Shaping a Minibinder for LptE

A leucine lies exposed on a helix of our target, just past two glycines and across from a strand bearing a glutamate and two aromatic rings. The protein is LptE, a lipoprotein of Gammaproteobacteria that helps assemble lipopolysaccharide at the outer membrane.

The target sequence: MPQAAWKPILTLALVTVLTACGFQLRGSGMVPDALAPLALSCGEGVPGPVCSGLRERLGLYNILAEDDETAGYRLKLSGYEQERRTSALDDRAAAAEYELSARIAVALTTRDGIPLLADTELSAREFYQADEQQVLAGEREQQGIEGLLQDQLVQQVTRRLMPFTEERIRRIRSEHENSTDTDE

Our starting binder, 65 residues with two helices: QSELDLEYERQVAEYYEMQERRFERRAAARAAGGPSPEFRRQERRDRETQRAFLIFFYDYREARQ

Predicted structure:
Amino acid sequence: MPQAAWKPILTLALVTVLTACGFQLRGSGMVPDALAPLALSCGEGVPGPVCSGLRERLGLYNILAEDDETAGYRLKLSGYEQERRTSALDDRAAAAEYELSARIAVALTTRDGIPLLADTELSAREFYQADEQQVLAGEREQQGIEGLLQDQLVQQVTRRLMPFTEERIRRIRSEHENSTDTDE
Amino acid sequence: QSELDLEYERQVAEYYEMQERRFERRAAARAAGGPSPEFRRQERRDRETQRAFLIFFYDYREARQ
């Protein structure tokens, strides 16, 4: 009797369940399809990796408009700034310590100009130690930190879109119309 | 490629947990009047881990191009 055949099947099923549960827990946040079709606009100075990374991420949700002029919603990135400063805790540190920070402004509006997300500054920071005597390793570390900050900003923008369900958008539109009607 | 993406997500999660502990440790060191020898030892270990992660992250990005 192939009793050993049942044990591998049970083991595989258990592993599959554990993997599925872990994956579901990590990917529980999603951008609602209520924002489709969405146009992405990257202002002057927004790094290519930020713009292309966000476009790729949003593409996974199938919400990007094929023609930006017909999109119902517009997501705009602007005001990207990156700053490096010393972050040494005391002056006895053997290596230079730096804090690298990046900031970006994000806004989300309807086609007819209703603000869903007001012009909001998002930021990310990292600190690291630079080895001044190993230039090649230092360049790789610097590029890694910059890429990581840019990926963090892309993630933060994505998370800011998650609350915009169909119901929330309807409520915001209604509140805007009531305010406009009152202020004749 | 999905195996590499799963490893990336695992490494990123662990990295940010470490960085959060480092930010908290630095705030505690400031409140205590400066870094202790234990703080410096832990920071040396975490610097090595950060450096290894950044190399991994750079290589991951290259593999995705």

Every structure here is a model, and every effect on binding is predicted from those models rather than measured. Residues numbered above 65 are the target's; lower numbers are the binder's unless marked otherwise. We compare each mutant with the reference, the best design so far.

We begin with Y58Q/D59E. Tyr58 rests against Arg140 and Gln143, and Asp59 forms a salt bridge with Arg140. Predicted binding is about unchanged, so the reference stays. Gln58 keeps only Gln143 and Glu59 hardly reaches Arg140, but Glu62 takes over the salt bridge, perhaps compensating.

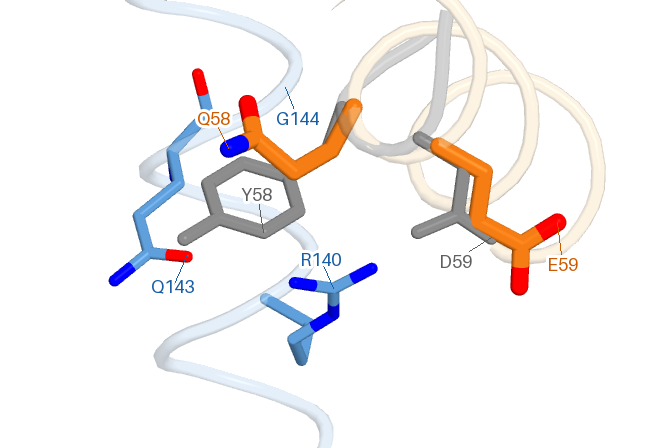
Y58Q/D59E near Arg140, Gln143 and Gly144, with old side chains gray, new ones orange and target residues blue. Only one of the repeated predictions is pictured each time, with dashes for its possible hydrogen bonds; only those that persist from model to model count as bonds in the text.

In F39Y/R61E, Phe39 starts against Leu89, while Arg61 grazes Gln143 and Gly147. This mutant is predicted to bind far worse, with no reliable placement on the target. Glutamate may be repelled by Asp151, a turn beyond Gly147, though either mutation could be responsible.

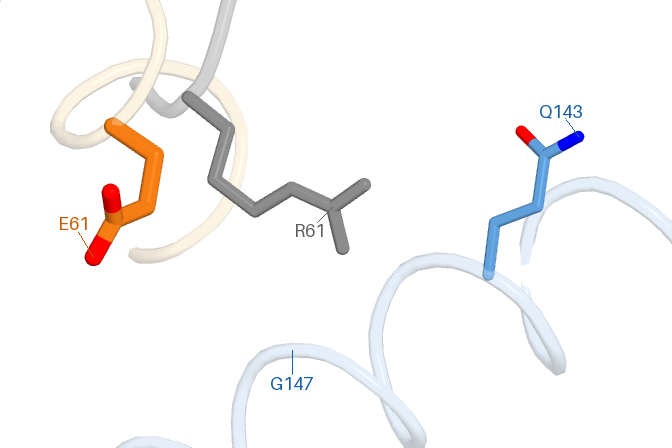
R61E beside Gln143 and Gly147.

R47K/Y58E alters Arg47, which leans on Gln129, and the tyrosine covering Arg140 and Gln143. The pair is computed to be strongly unfavorable, and the binder's position becomes uncertain. Since glutamine was tolerated at 58, the suspicion is that an acid sits badly near Glu141.

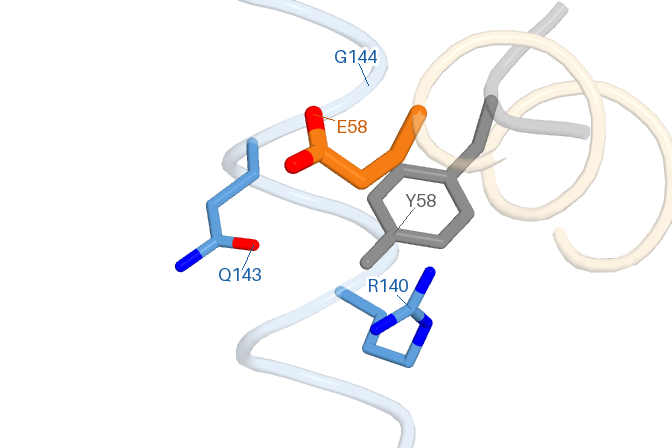
Y58E with Arg140, Gln143 and Gly144.

On the first helix, Y15Q/Q19K replaces two hydrogen-bond partners of Glu126; Tyr15 also touches Leu148. We expect this to hurt, and no trustworthy complex emerges. Lysine suits an acid in principle, but probably cannot make up for a ring spanning the target's strand and helix.

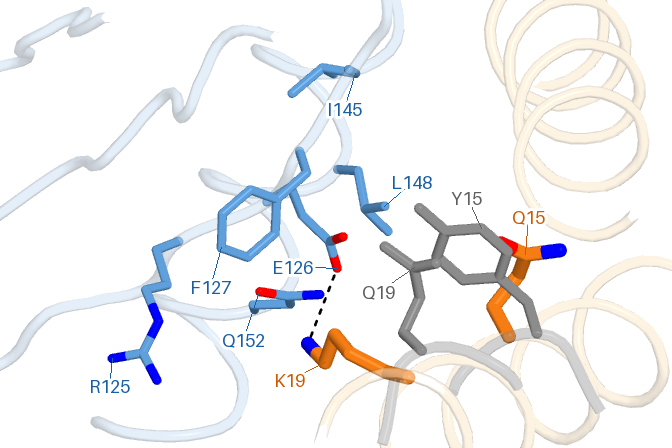
Y15Q/Q19K around Glu126, Phe127 and Leu148.

Now take R40L/L54Q. Arg40 pairs with Asp90, close to the like-charged Arg92, and Leu54 nestles against Glu141 and Ile145. Predicted binding is much worse, and the docking is unresolved. A polar amide plausibly fits poorly against Ile145, although the salt bridge is removed too.

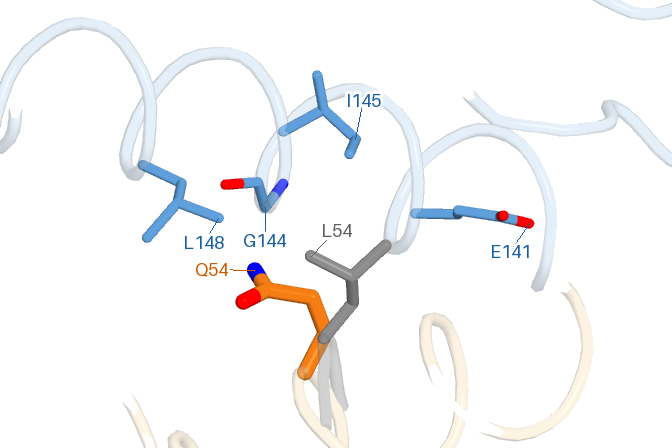
L54Q among Glu141, Gly144, Ile145 and Leu148.

F39V/R64G shrinks the ring on Leu89 and removes the arginine paired with the target's Glu56. The computed effect is roughly neutral, and the reference stands. Neither new residue holds a contact, while the binder shifts and Tyr8 hydrogen-bonds to Asp151. Both old contacts appear dispensable.

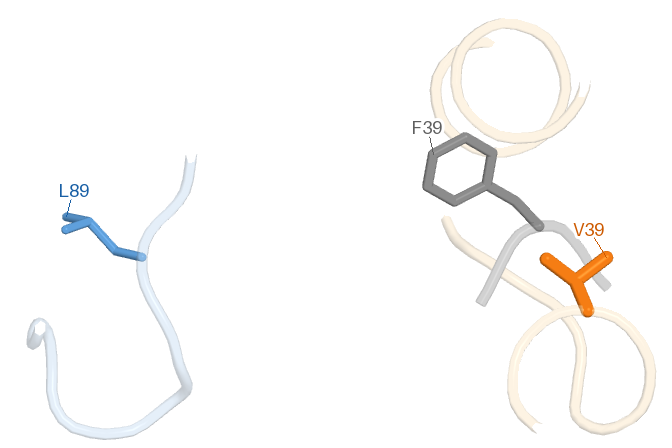
F39V next to Leu89.

With Y15F/R61P we lose the hydroxyl that bonds to Glu126 and the arginine skimming Gln143 and Gly147. Together they are expected to hurt badly, leaving no dependable binding mode. Phenylalanine cannot make that hydrogen bond, and proline tends to break helices, so either could explain it.

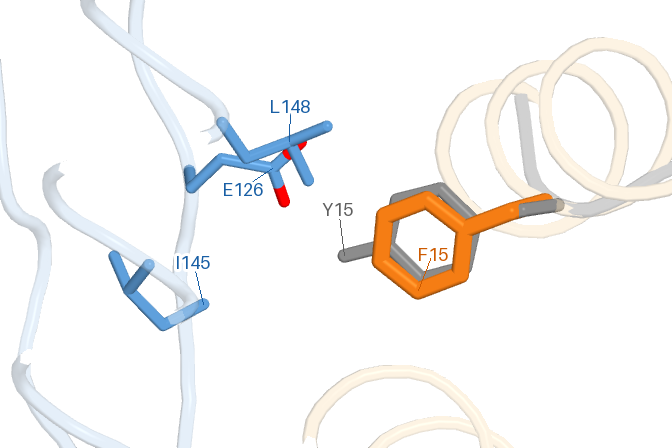
Y15F with Glu126, Ile145 and Leu148.

R22E/Q50R addresses the strand, where Arg22 lies on Phe127 and Gln50 bonds to that residue's backbone while touching Tyr128. The mutant is predicted to bind worse, and the model cannot place it with confidence. Glutamate offers the ring less cover, and arginine may be too long for the backbone bond.

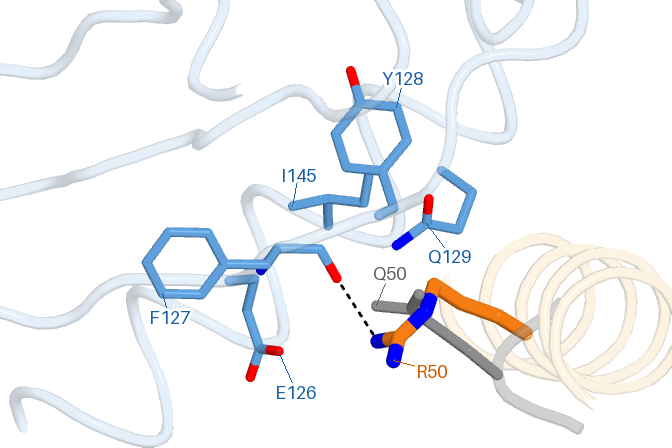
Q50R along the strand from Glu126 to Gln129.

R61H/R64K changes the arginine brushing Gln143 and Gly147 and the one paired with the target's Glu56. This is computed to be favorable and becomes the reference. Neither new side chain has a persistent contact in this model, though Arg47 gains a hydrogen bond to Gln129. The contacts do not really explain the gain.

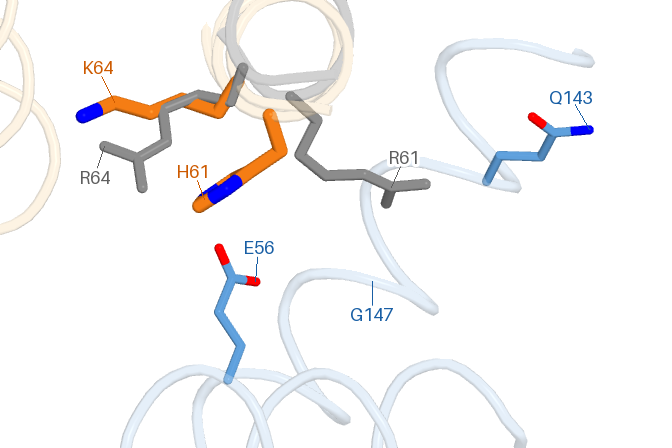
R61H/R64K near the target's Glu56, Gln143 and Gly147.

In R40N/I55L, Arg40 gives up Asp90, and Ile55 starts with only a glancing touch on Arg140. The mutant is predicted to bind better, so we carry both mutations forward. Asn40 just brushes Ala94, but Leu55 settles against Arg140 and Glu141. The binder shifts, bringing Tyr8 to Asp151 and Val12 to Leu148, while Phe23 leaves the strand. Leucine's branch, farther from the backbone, may better reach the target's long side chains.

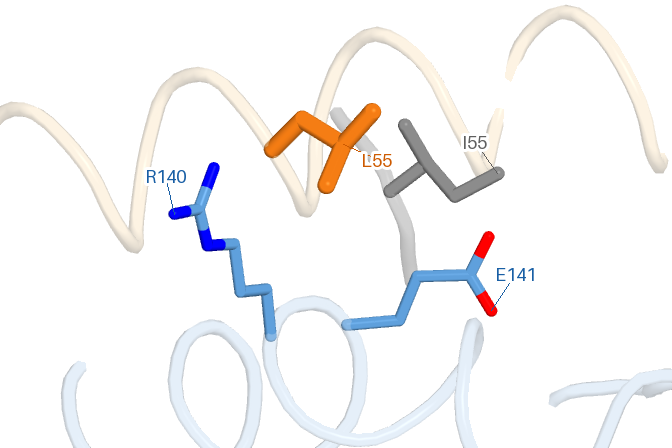
I55L beside Arg140 and Glu141.

E17T/R22W combines Glu17, which has no lasting target contact, with Arg22, now on Phe127 and hydrogen-bonded to Gln129. Binding is expected to stay about the same, and we keep the reference. In a shifted complex, Trp22 still covers Phe127 but loses the hydrogen bond, suggesting that a broad side chain is enough.

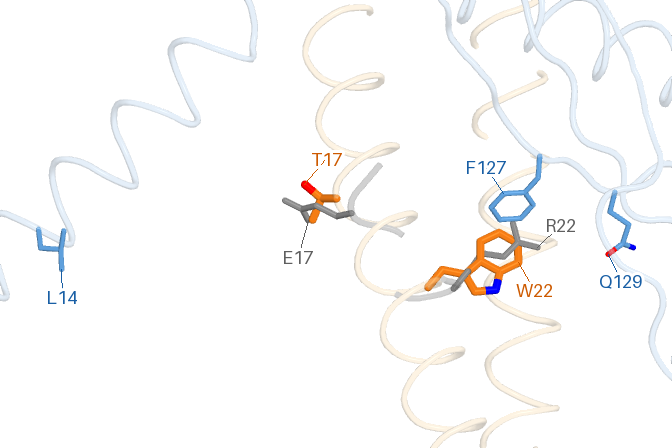
E17T/R22W with the target's Leu14, Phe127 and Gln129.

Next comes R47I/H61L. Arg47 lies against Gln129, and in the current reference His61 hydrogen-bonds to both Asp151 and the Gly147 backbone. The computed effect is very unfavorable. The binder docks differently, with Ile47 still on Gln129 and Leu61 making no stable contact. Leucine's inability to form those bonds is a likely cause.

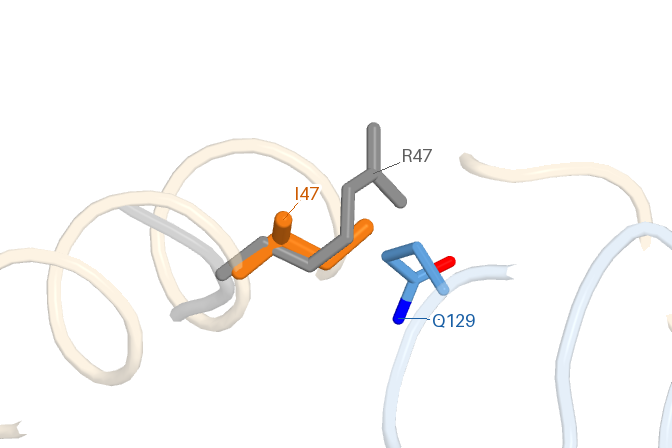
R47I at Gln129.

R47K/Q50N shortens the arginine on Gln129 and the glutamine bonded to the Phe127 backbone. We expect it to hurt. Lys47 retains Gln129, but Asn50 only skims Tyr128 and Gln129, and as the binder shifts, Gln19 loses Glu126. Asparagine is probably one carbon too short for the backbone bond.

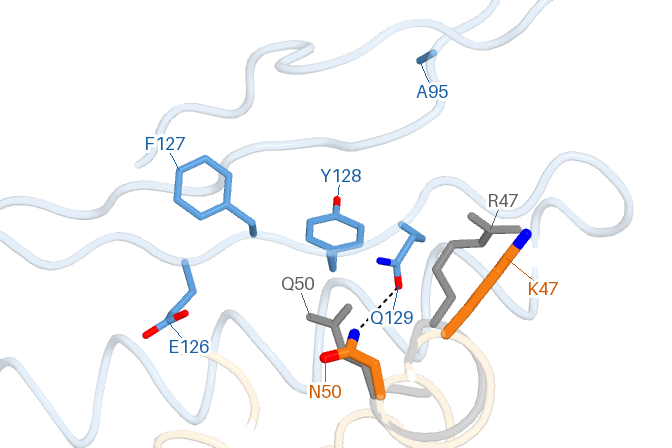
R47K/Q50N facing Phe127, Tyr128 and Gln129.

A29I/Y58E enlarges an alanine that scarcely meets Leu89 and again replaces the tyrosine on Arg140 and Gln143. This mutant is predicted to bind much worse, without a convincing placement. Glu58 has now done poorly with two different partners, which strengthens the case against an acid near Glu139 and Glu141.

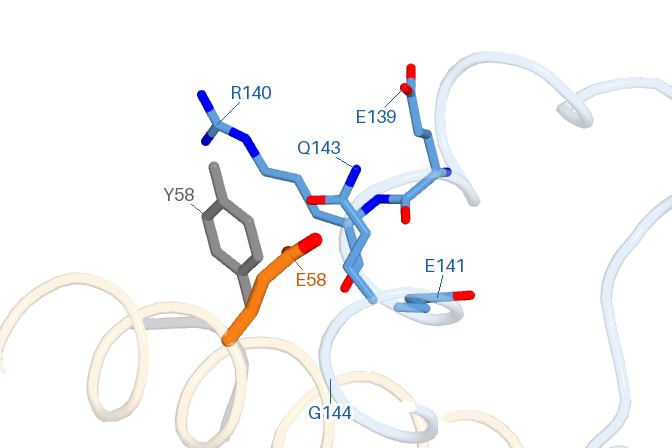
Y58E near Glu139, Arg140, Glu141 and Gln143.

For E20Q/L55M, Glu20 begins against the target's Ala13, and Leu55 against Arg140 and Glu141. These mutations are expected to hurt severely, and the complex becomes uncertain. Flexible methionine may fit less snugly than a branched side chain, but the contacts do not account for so large a loss.

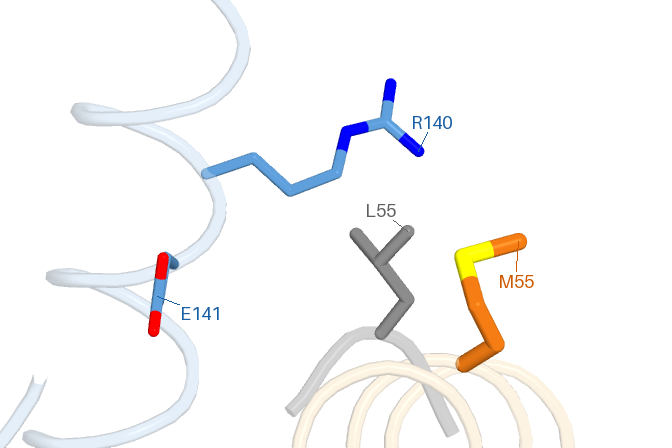
L55M with Arg140 and Glu141.

R22V/E24D changes the arginine on Phe127 and Gln129, plus a glutamate with no regular target partner. The pair is computed to be unfavorable. Neither replacement keeps hold of the target, and Arg26 also slips off Phe127. Alongside the glutamate and tryptophan results, this suggests that position 22 needs size and reach.

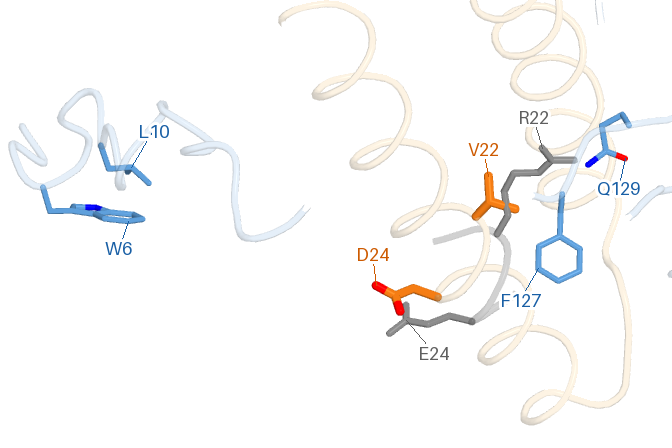
R22V/E24D with the target's Trp6, Leu10, Phe127 and Gln129.

In A13E/F57N, the binder's Ala13 has no consistent contact, whereas Phe57 lies across Gly144 and Leu148. Predicted binding is far worse. Glu13 finds no partner; Asn57 still touches both residues and even bonds to the Gly144 backbone. Glycine leaves a flat patch that a ring can cover, and one hydrogen bond probably cannot replace that burial.

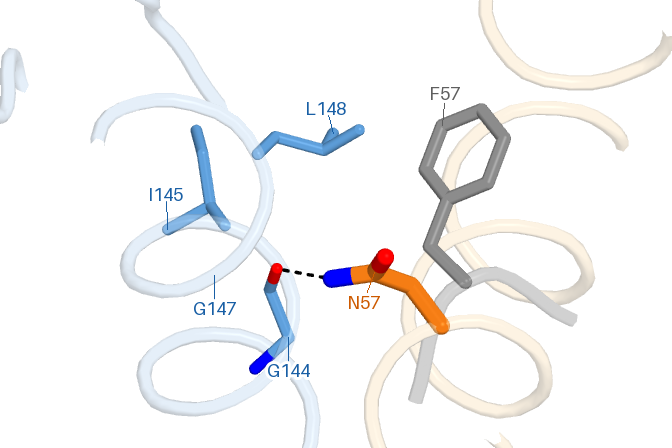
F57N over Gly144, Ile145, Gly147 and Leu148.

R21A/F23Q replaces two residues that make no sustained target contact in the reference. It is expected to help, and becomes the new reference. Gln23 now rests on Phe127, while Ala21 stays clear. That contact may contribute, as may alanine's liking for helices, but we cannot separate them.

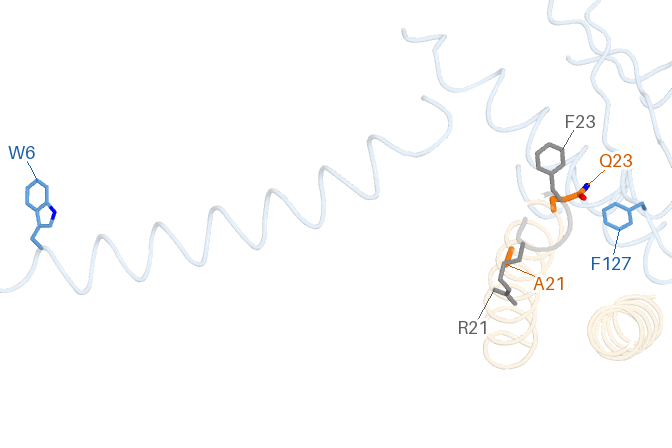
R21A/F23Q with the target's Trp6 and Phe127.

That reference is our best design. It carries R21A/F23Q/R40N/I55L/R61H/R64K and is predicted to bind far better than the start, with a confidently modelled interface.

Its sequence: QSELDLEYERQVAEYYEMQEARQERRAAARAAGGPSPEFNRQERRDRETQRAFLLFFYDYHEAKQ

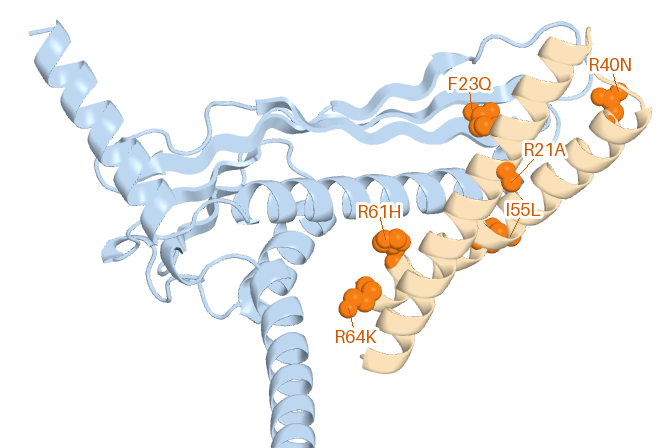
The final complex, with the target pale blue, the binder pale orange and side chains that differ from the start as orange spheres.

So what does LptE want? Remembering that mutations came in pairs, the predictions favor nonpolar cover along its helix: an aromatic ring at 57 over Gly144 and Leu148, leucine at 54 against Ile145, and leucine at 55 against Arg140. At 61 they favor histidine, which can bond to Gly147 and Asp151. Along the strand, they favor Tyr15 and Gln19 bonding to Glu126, a glutamine at 50 that reaches the Phe127 backbone, and a large side chain at 22 over the Phe127 ring, joined by Gln23.

The contacts of Phe39, Arg40 and Arg64 look negotiable. The predictions argue against acids at 58 and 61, proline or leucine at 61, polar replacements at 54 and 57, and shorter side chains at 22 and 50.